Side-chain substitutions in an antibody against a DUF2141 protein

The starting design is an antibody Fv that sits across several strands and neighbouring loops of a DUF2141 domain-containing protein from Alphaproteobacteria. All structures and effects described here come from computational models, and none has been checked by experiment.

Target: MKIRVITLTILFLLSIRDLHAGKIKIMITNIQEEKGTIHYGVYNSAENFPKEKGKIYGGYMNVSEVIKNGLVISNLDEAYYAVAVYHDKNLNNQFDSFFSIPTESYGFSKNAPVFLGPPKFEDASFFVGESEEVELKIELR

Starting design: VH: EVQLVQSGAEVKKPGESLRISCKGSGYDFTLRRISWVRQMPGKGLEWMGRINPKSSAKNYSPSFQGHVTLSADKSISTAYLQWSSLKASDTAIYYCARGPRGFPAVFDSWGQGTLVTVSS VL: DIQMTQSPSSLSASVGDRVTITCRASQSIHQQLNWYQQKPGKAPKLLIYAATSLESGVPSRFSGRLSGTDFTLTISSLQPEDFATYYCQQGFDDVFTFGQGTKVEIK

Here is the predicted structure of the unmutated complex.
Amino acid sequence: MKIRVITLTILFLLSIRDLHAGKIKIMITNIQEEKGTIHYGVYNSAENFPKEKGKIYGGYMNVSEVIKNGLVISNLDEAYYAVAVYHDKNLNNQFDSFFSIPTESYGFSKNAPVFLGPPKFEDASFFVGESEEVELKIELR
Amino acid sequence: EVQLVQSGAEVKKPGESLRISCKGSGYDFTLRRISWVRQMPGKGLEWMGRINPKSSAKNYSPSFQGHVTLSADKSISTAYLQWSSLKASDTAIYYCARGPRGFPAVFDSWGQGTLVTVSS
Amino acid sequence: DIQMTQSPSSLSASVGDRVTITCRASQSIHQQLNWYQQKPGKAPKLLIYAATSLESGVPSRFSGRLSGTDFTLTISSLQPEDFATYYCQQGFDDVFTFGQGTKVEIK
């Protein structure tokens, strides 16, 4: 009895693995045109959110790819994250000039409200656990 | 300012054990997973596995599962790659690498590499 | 495992040339592809993450693109310091994989 219990405990402790990292799956809705690109930024703190310099991950994808496949980011560490997206026809200064030239569609995780400026990180943020898969929708405005 | 400093070159015989090290500085060591990457002479890069220094949880590439052991000592900000019985085919340069906070699959910092030579 | 098929395995080019290197993933990896540069005797250096995003301090002559499972690295005007080996790497699943590398040599 004692030997079998010790053996199982040791094997269990020795075989603990990091089986899956966190994942974010985002469906972007209310896309008005299939032309252009969707720019996205991922943030893990309030500092400089949602400015370009605060972005820790991001890029752009053709609208057709986003409609077909959504926005999927895997292998994330456990943390709070926020996501900002922008449907852009003029690509290079998107997040910092985002609210100065409001001719493009945009959205934030949790559809965080926008008054007199960008939302606070806390209103857009969501937790991703160590092996958690988080699925959300971002509606463009 | 971020640095990953690896232990020096090793010359070993088949069947011997070996542990090489990777010391991180300039950041909170427990907040970044450490990956190990093999490069055999004249060959490309091969991801071996990673360790979470905070939890000691690990992922191994299937090619290296059971052949190497990853470990970490967070009190001295050091990750380890270990063999219990080296083979001549283990002759390679071994790199440690880490990603930015939150994204362990992007290797923005690399150690200088450790040459391991296993000769019969 | 996700296979990354990189081509060409080597190429010769002159300073000022436009160089394109491709990787194809064996399945969808979305945008989770990175590009690295490695010079002889040195550790790899991150150039591009998320298929299209330039790492801080990397010259703007480097760019990345994706279409489905096809990814390209472009050097718009090759410089003497760009003669190196380039690797793609997928970071989508739990087992990361590299392409076999592309050696860019001086013509």

Numbering runs sequentially along each chain and follows no antibody scheme. Heavy-chain R33 and R50 form salt bridges with target D18, and R33 also pairs with target D77. In CDR-H3, heavy-chain F103 rests against target V42, I56, Y57 and L76. The light chain lies along the target strand from V72 to N75 and extends to target Y40 and Y60.

The first mutant combines light-chain H30F, Y49W and G91R, and it ranks worse than the starting design. The phenylalanine extends the histidine's contact with target V72 to M61, N69 and L71, and the tryptophan covers target I56 as well as Y57. The arginine adds hydrogen bonds to the backbone of target S74 and N75. However, light-chain S53 loses its bond to target G58, and heavy-chain F103 leaves target V42. The added bulk may shift the fit, though no single substitution can be blamed.

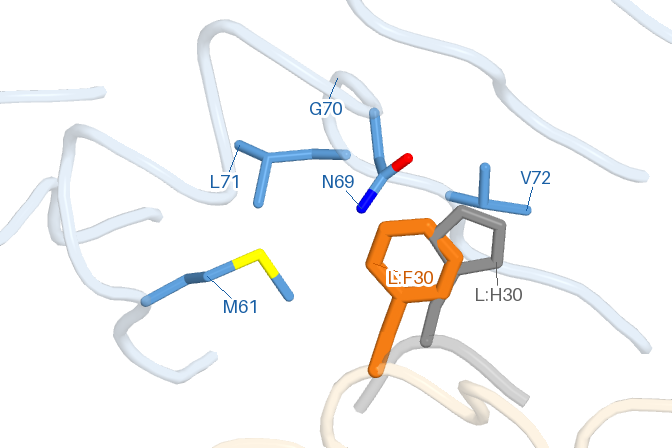
Light-chain H30F beside target M61, N69, L71 and V72, with the old side chain gray, the new one orange and target residues blue. These views use one predicted model apiece and draw its polar contacts as dashes; the text follows the consensus of the predictions, so the two can differ.

Light-chain D93P is predicted to impair binding severely. This CDR-L3 position keeps its backbone hydrogen bond to target N75, but light-chain Q32 loses its packing against target I73 and S74 and its bond to the S74 backbone. Proline restricts backbone geometry, so it may disturb the way neighbouring loops meet the strand.

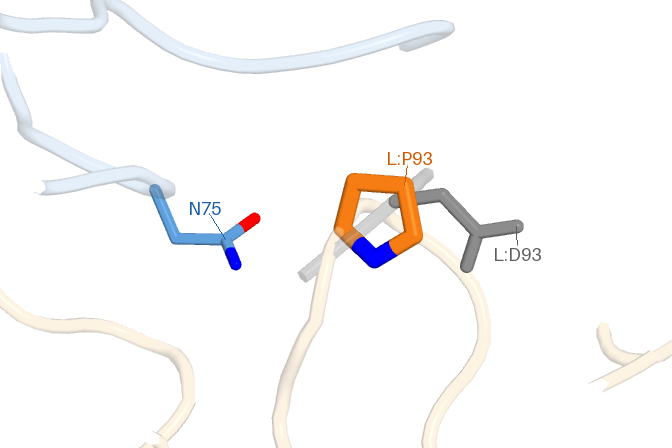
Light-chain D93P near target N75.

With heavy-chain V106Y, the design ranks far worse. The CDR-H3 valine only grazes target Y57, and the mutant cannot be placed reliably on the target. A large ring may not fit these surroundings, but there are no dependable contacts to confirm that.

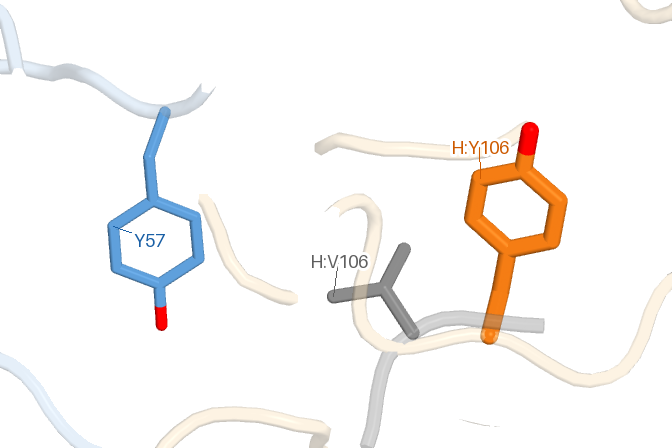
Heavy-chain V106Y near target Y57.

Light-chain F92Y and D93T together leave predicted binding essentially unchanged. Both positions keep their backbone bonds to target N75, and the tyrosine meets target S74 just as the phenylalanine does. Bonds made through the backbone can survive a change of side chain, which probably explains the tolerance. Neither substitution is kept.

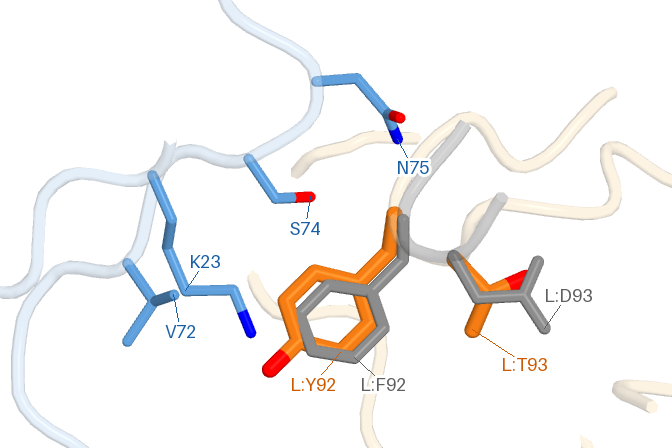
Light-chain F92Y and D93T near target V72, S74 and N75.

The mutant carrying heavy-chain G102D and F103L is predicted to bind more weakly. The aspartate finds hydrogen bonds to target N44 and Y81, but gives up the glycine's backbone bonds to target D77 and puts a negative charge beside that acidic residue. The leucine keeps target I56 and Y57 while losing V42 and L76. Repulsion and reduced packing are both plausible costs.

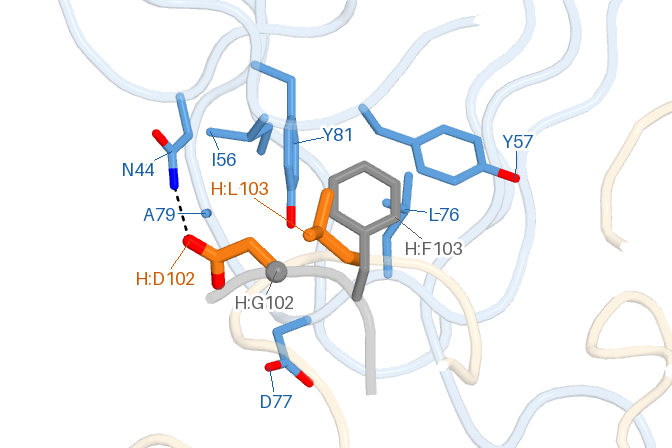
Heavy-chain G102D and F103L among target N44, I56, Y57, L76 and D77.

For heavy-chain R50Q with G102L, predicted binding is about the same. The glutamine gives up the salt bridge to target D18. The leucine adds packing against target N44, A79 and Y81 while keeping the bond between its backbone and that of D77. A gain may be offsetting a loss, or both may matter little. The starting design remains the best design so far.

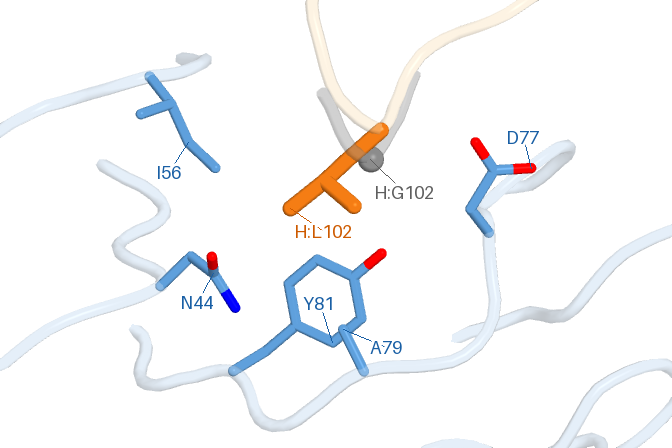
Heavy-chain G102L beside target N44, D77, A79 and Y81.

Light-chain T52A, in CDR-L2, is expected to reduce affinity. Both threonine and alanine touch target Y60, so the contacts offer no clear explanation.

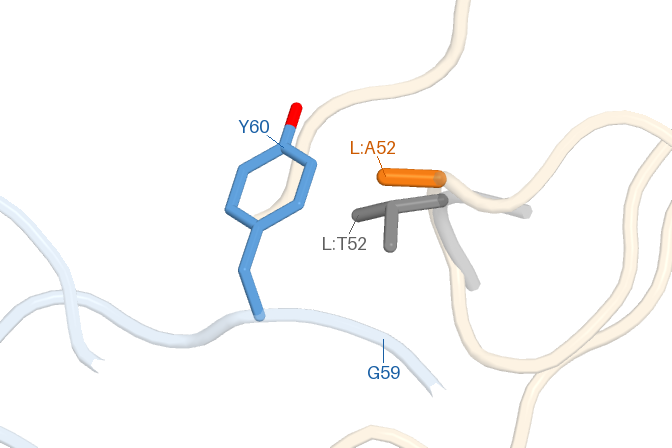
Light-chain T52A near target G59 and Y60.

Light-chain Q31Y ranks far worse. In CDR-L1, the glutamine lies against target Y40 and bonds to the backbone of V72. The tyrosine instead reaches target Y60, M61 and N62, while light-chain Q32 turns toward target Y57, losing its packing against I73 and S74 and a hydrogen bond to S74. The ring seems to draw the loop away from that strand, at a cost its new contacts do not repay.

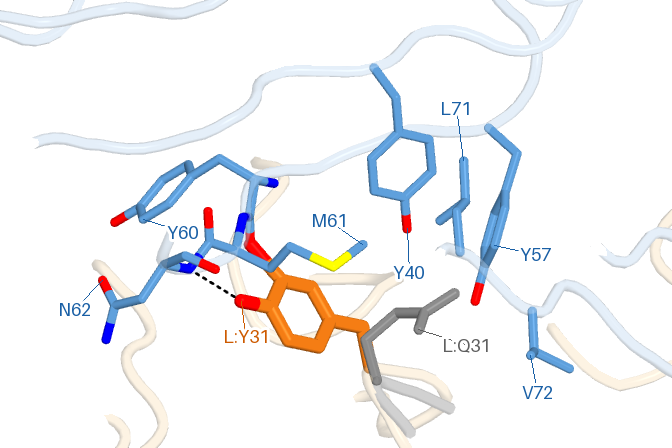
Light-chain Q31Y among target Y40, Y60, M61, N62 and V72.

When heavy-chain L31H, R33V and R50V are combined, predicted binding is sharply reduced. The model finds no trustworthy arrangement for this complex. The original leucine only brushes target D77, whereas the arginines supply the salt bridges to target D18 and D77. Removing their positive charge from an acidic surface is a likely cause, although the substitutions are not separated here.

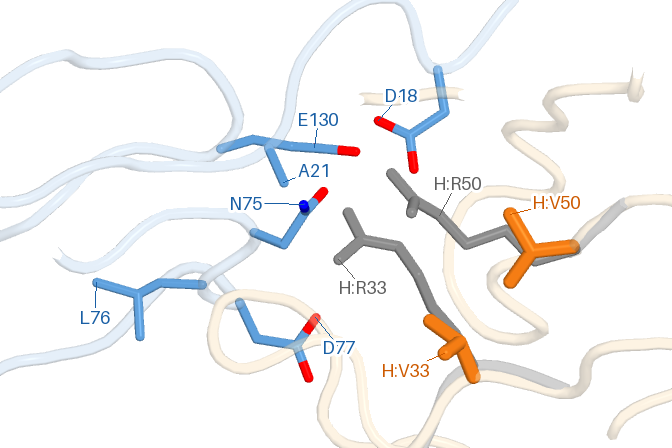
Heavy-chain R33V and R50V, laid onto the earlier design's pose, near target D18, N75 and D77.

Light-chain D94M makes no appreciable difference to predicted binding and is not kept. The aspartate makes only glancing contact with target L19 and N75, as does the methionine with R17 and N75. Light-chain D93 loses its backbone bond to N75 without evident cost. Position 94 appears peripheral in this design.

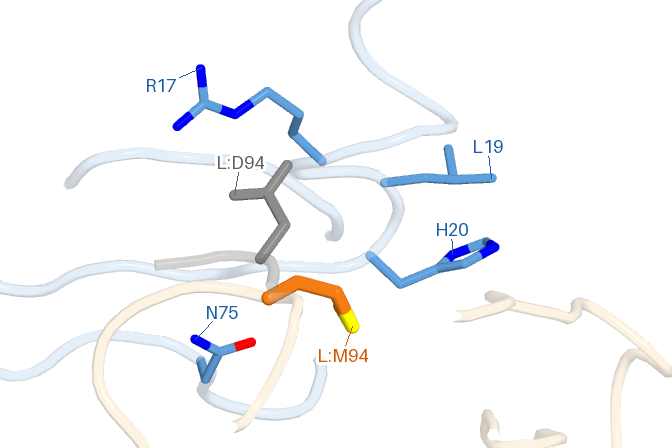
Light-chain D94M near target R17, L19 and N75.

Heavy-chain A57R, joined by light-chain Y49G and F92Y, ranks about level with the best design so far. The arginine trades the alanine's contact with target D18 for a salt bridge to E130. The glycine gives up packing against target Y57, and the tyrosine at 92 again preserves the contacts with target S74 and N75. Heavy-chain F103 also loses target V42 and I56. Gains and losses may cancel, and the set is not carried forward.

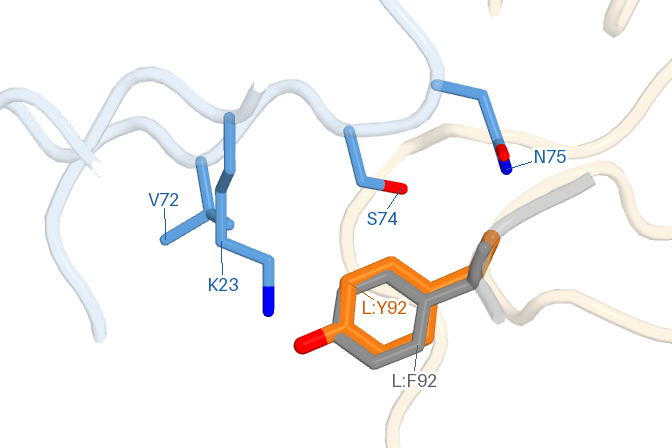
Light-chain F92Y beside target V72, S74 and N75.

On its own, heavy-chain R33P is expected to reduce affinity greatly. The salt bridges from this CDR-H1 position to target D18 and D77 disappear, leaving only a faint contact with D77. This supports a role for the arginine's charge, though proline may also distort the backbone.

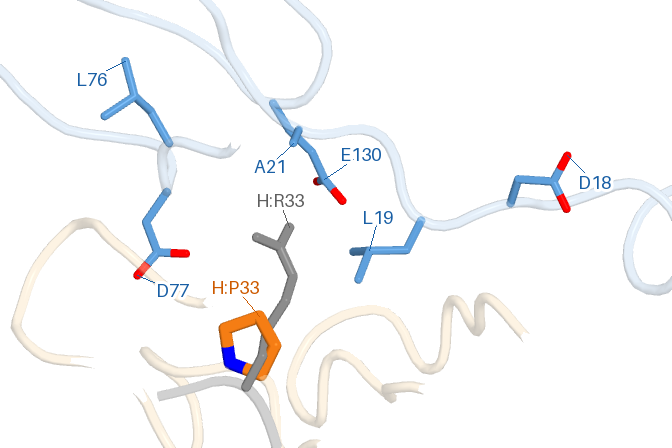
Heavy-chain R33P near target D18 and D77.

Heavy-chain G102F paired with light-chain H30F is predicted to bind more tightly. The ring at 102 lies against target N44, I56, A79 and Y81 while retaining the glycine's backbone bonds to D77. The ring at 30 again spreads from target V72 onto M61, N69 and L71. Elsewhere, heavy-chain N52 and S55 gain hydrogen bonds to target E130. Both rings plausibly help by burying nonpolar surface, but their shares are unknown. This mutant becomes the best design so far.

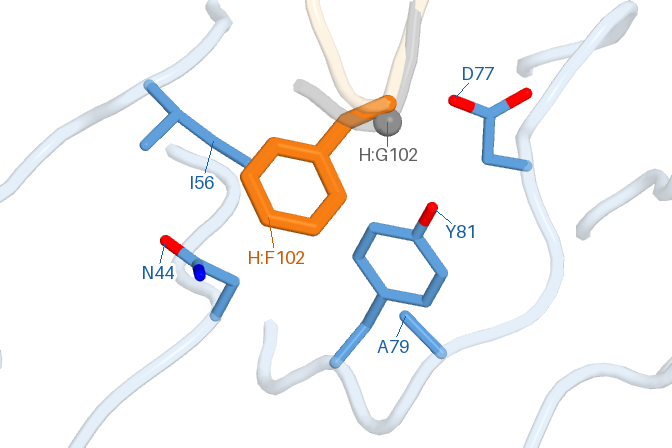
Heavy-chain G102F among target N44, I56, D77, A79 and Y81.

Adding light-chain Q31N is predicted to improve binding further, and it is kept. In the current design the glutamine lies against target Y40, G59 and Y60, with hydrogen bonds to Y57 and the Y60 backbone. The asparagine stays against target Y40, now hydrogen bonds to it, and also bonds to the backbone of G58. Taken with the tyrosine result, this suggests that the site suits a short polar side chain.

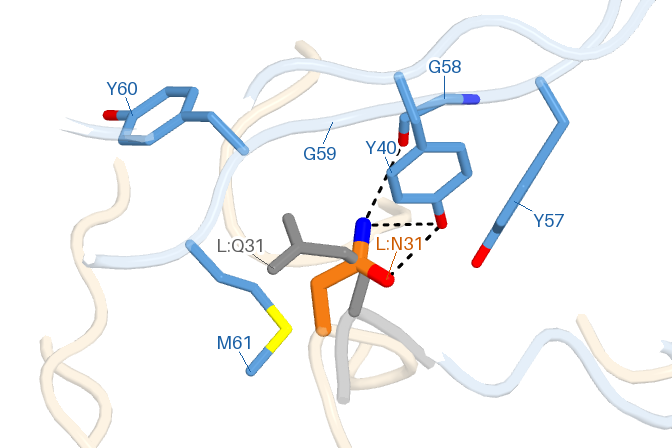
Light-chain Q31N near target Y40, Y57, G58 and Y60.

With heavy-chain P100A, F103V and V106Y, predicted binding is improved again, and all three are carried forward. The alanine just reaches target D77, where the proline has no lasting contact. Of the phenylalanine's partners, the valine at 103 keeps only target Y57, and the tyrosine at 106 now settles against Y57 too. Heavy-chain P104 gains contact with target L76, and heavy-chain F102 gains a backbone bond to target Y81. V106Y alone fares badly in the starting design, so its effect seems to depend on context. The smaller residue at 103 may make room for it, or removing the proline may let the loop adjust.

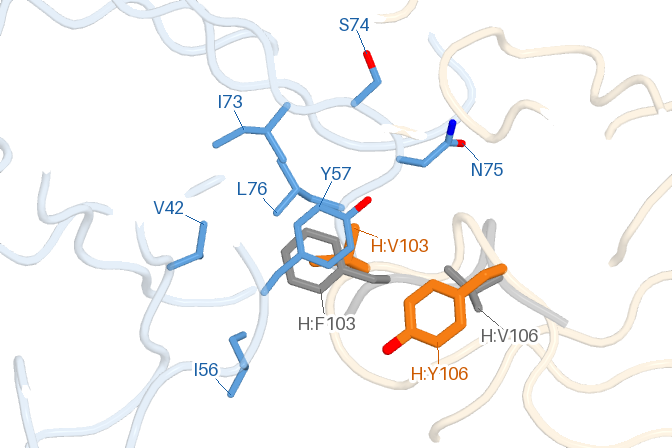
Heavy-chain F103V and V106Y near target I56, Y57 and L76.

A mutant with heavy-chain V103F and light-chain T52M and F92N is predicted to bind much more weakly. The restored phenylalanine reaches beyond target Y57 to V42, I56, I73 and L76, and the methionine keeps the contact with target Y60. The asparagine, however, loses packing against target V72 and S74 and the backbone bond to N75. Losing the ring at 92 may be costly, as may crowding between heavy-chain F103 and Y106. This combination cannot distinguish those effects from any effect of the methionine.

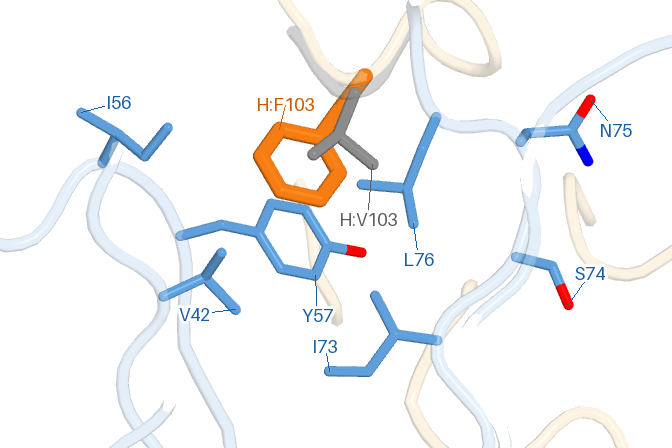
Heavy-chain V103F among target V42, I56, Y57, I73 and L76.

Heavy-chain F102L with light-chain G91R ranks far worse than the best design so far. The leucine keeps target N44, I56 and Y81 within reach, but loses A79 and the backbone bonds to the D77 and Y81 side chains. The arginine again bonds to the backbone of target S74 and N75. The heavy chain also regains salt bridges to target D18 while losing contacts with H20 and E130, which suggests a shifted fit. Both mutants containing G91R lose ground, so glycine may suit this position better, though that substitution is never tried alone.

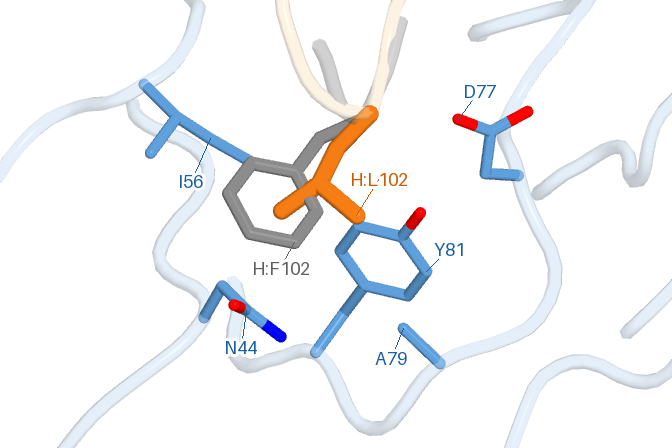
Heavy-chain F102L beside target N44, I56, D77, A79 and Y81.

The best design overall carries heavy-chain P100A, G102F, F103V and V106Y with light-chain H30F and Q31N. It ranks far better than the starting design, and its interface is modelled with confidence.

Final design: VH: EVQLVQSGAEVKKPGESLRISCKGSGYDFTLRRISWVRQMPGKGLEWMGRINPKSSAKNYSPSFQGHVTLSADKSISTAYLQWSSLKASDTAIYYCARGARFVPAYFDSWGQGTLVTVSS VL: DIQMTQSPSSLSASVGDRVTITCRASQSIFNQLNWYQQKPGKAPKLLIYAATSLESGVPSRFSGRLSGTDFTLTISSLQPEDFATYYCQQGFDDVFTFGQGTKVEIK

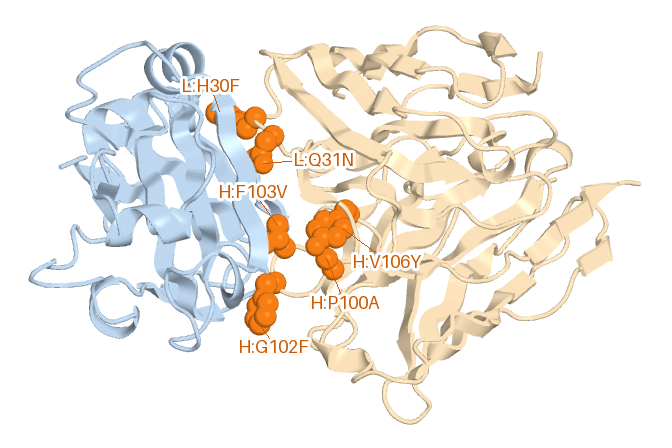
The whole final complex, with the target pale blue, the binder pale orange and the side chains that differ from the start as orange spheres.

Against this target, the predictions favor arginine at heavy-chain 33, opposite target D77, and a short polar residue at light-chain 31, beside target Y40. They favor phenylalanines, introduced as a pair, at heavy-chain 102 against target N44, I56, A79 and Y81 and at light-chain 30 against target M61, L71 and V72. Around target Y57, the preferred arrangement is a small heavy-chain V103 with an aromatic Y106, accompanied by A100. Along target V72 to N75, the preferred designs preserve the contacts of light-chain Q32 and the CDR-L3 backbone, with an aromatic ring at light-chain 92. Light-chain 52 does best as threonine, next to target Y60.

The predictions argue against proline at heavy-chain 33 or light-chain 93, a large ring at light-chain 31, and tyrosine at heavy-chain 106 without accompanying changes. Less certainly, since these occur only in combinations, they disfavor a negative charge next to target D77 and arginine at light-chain 91.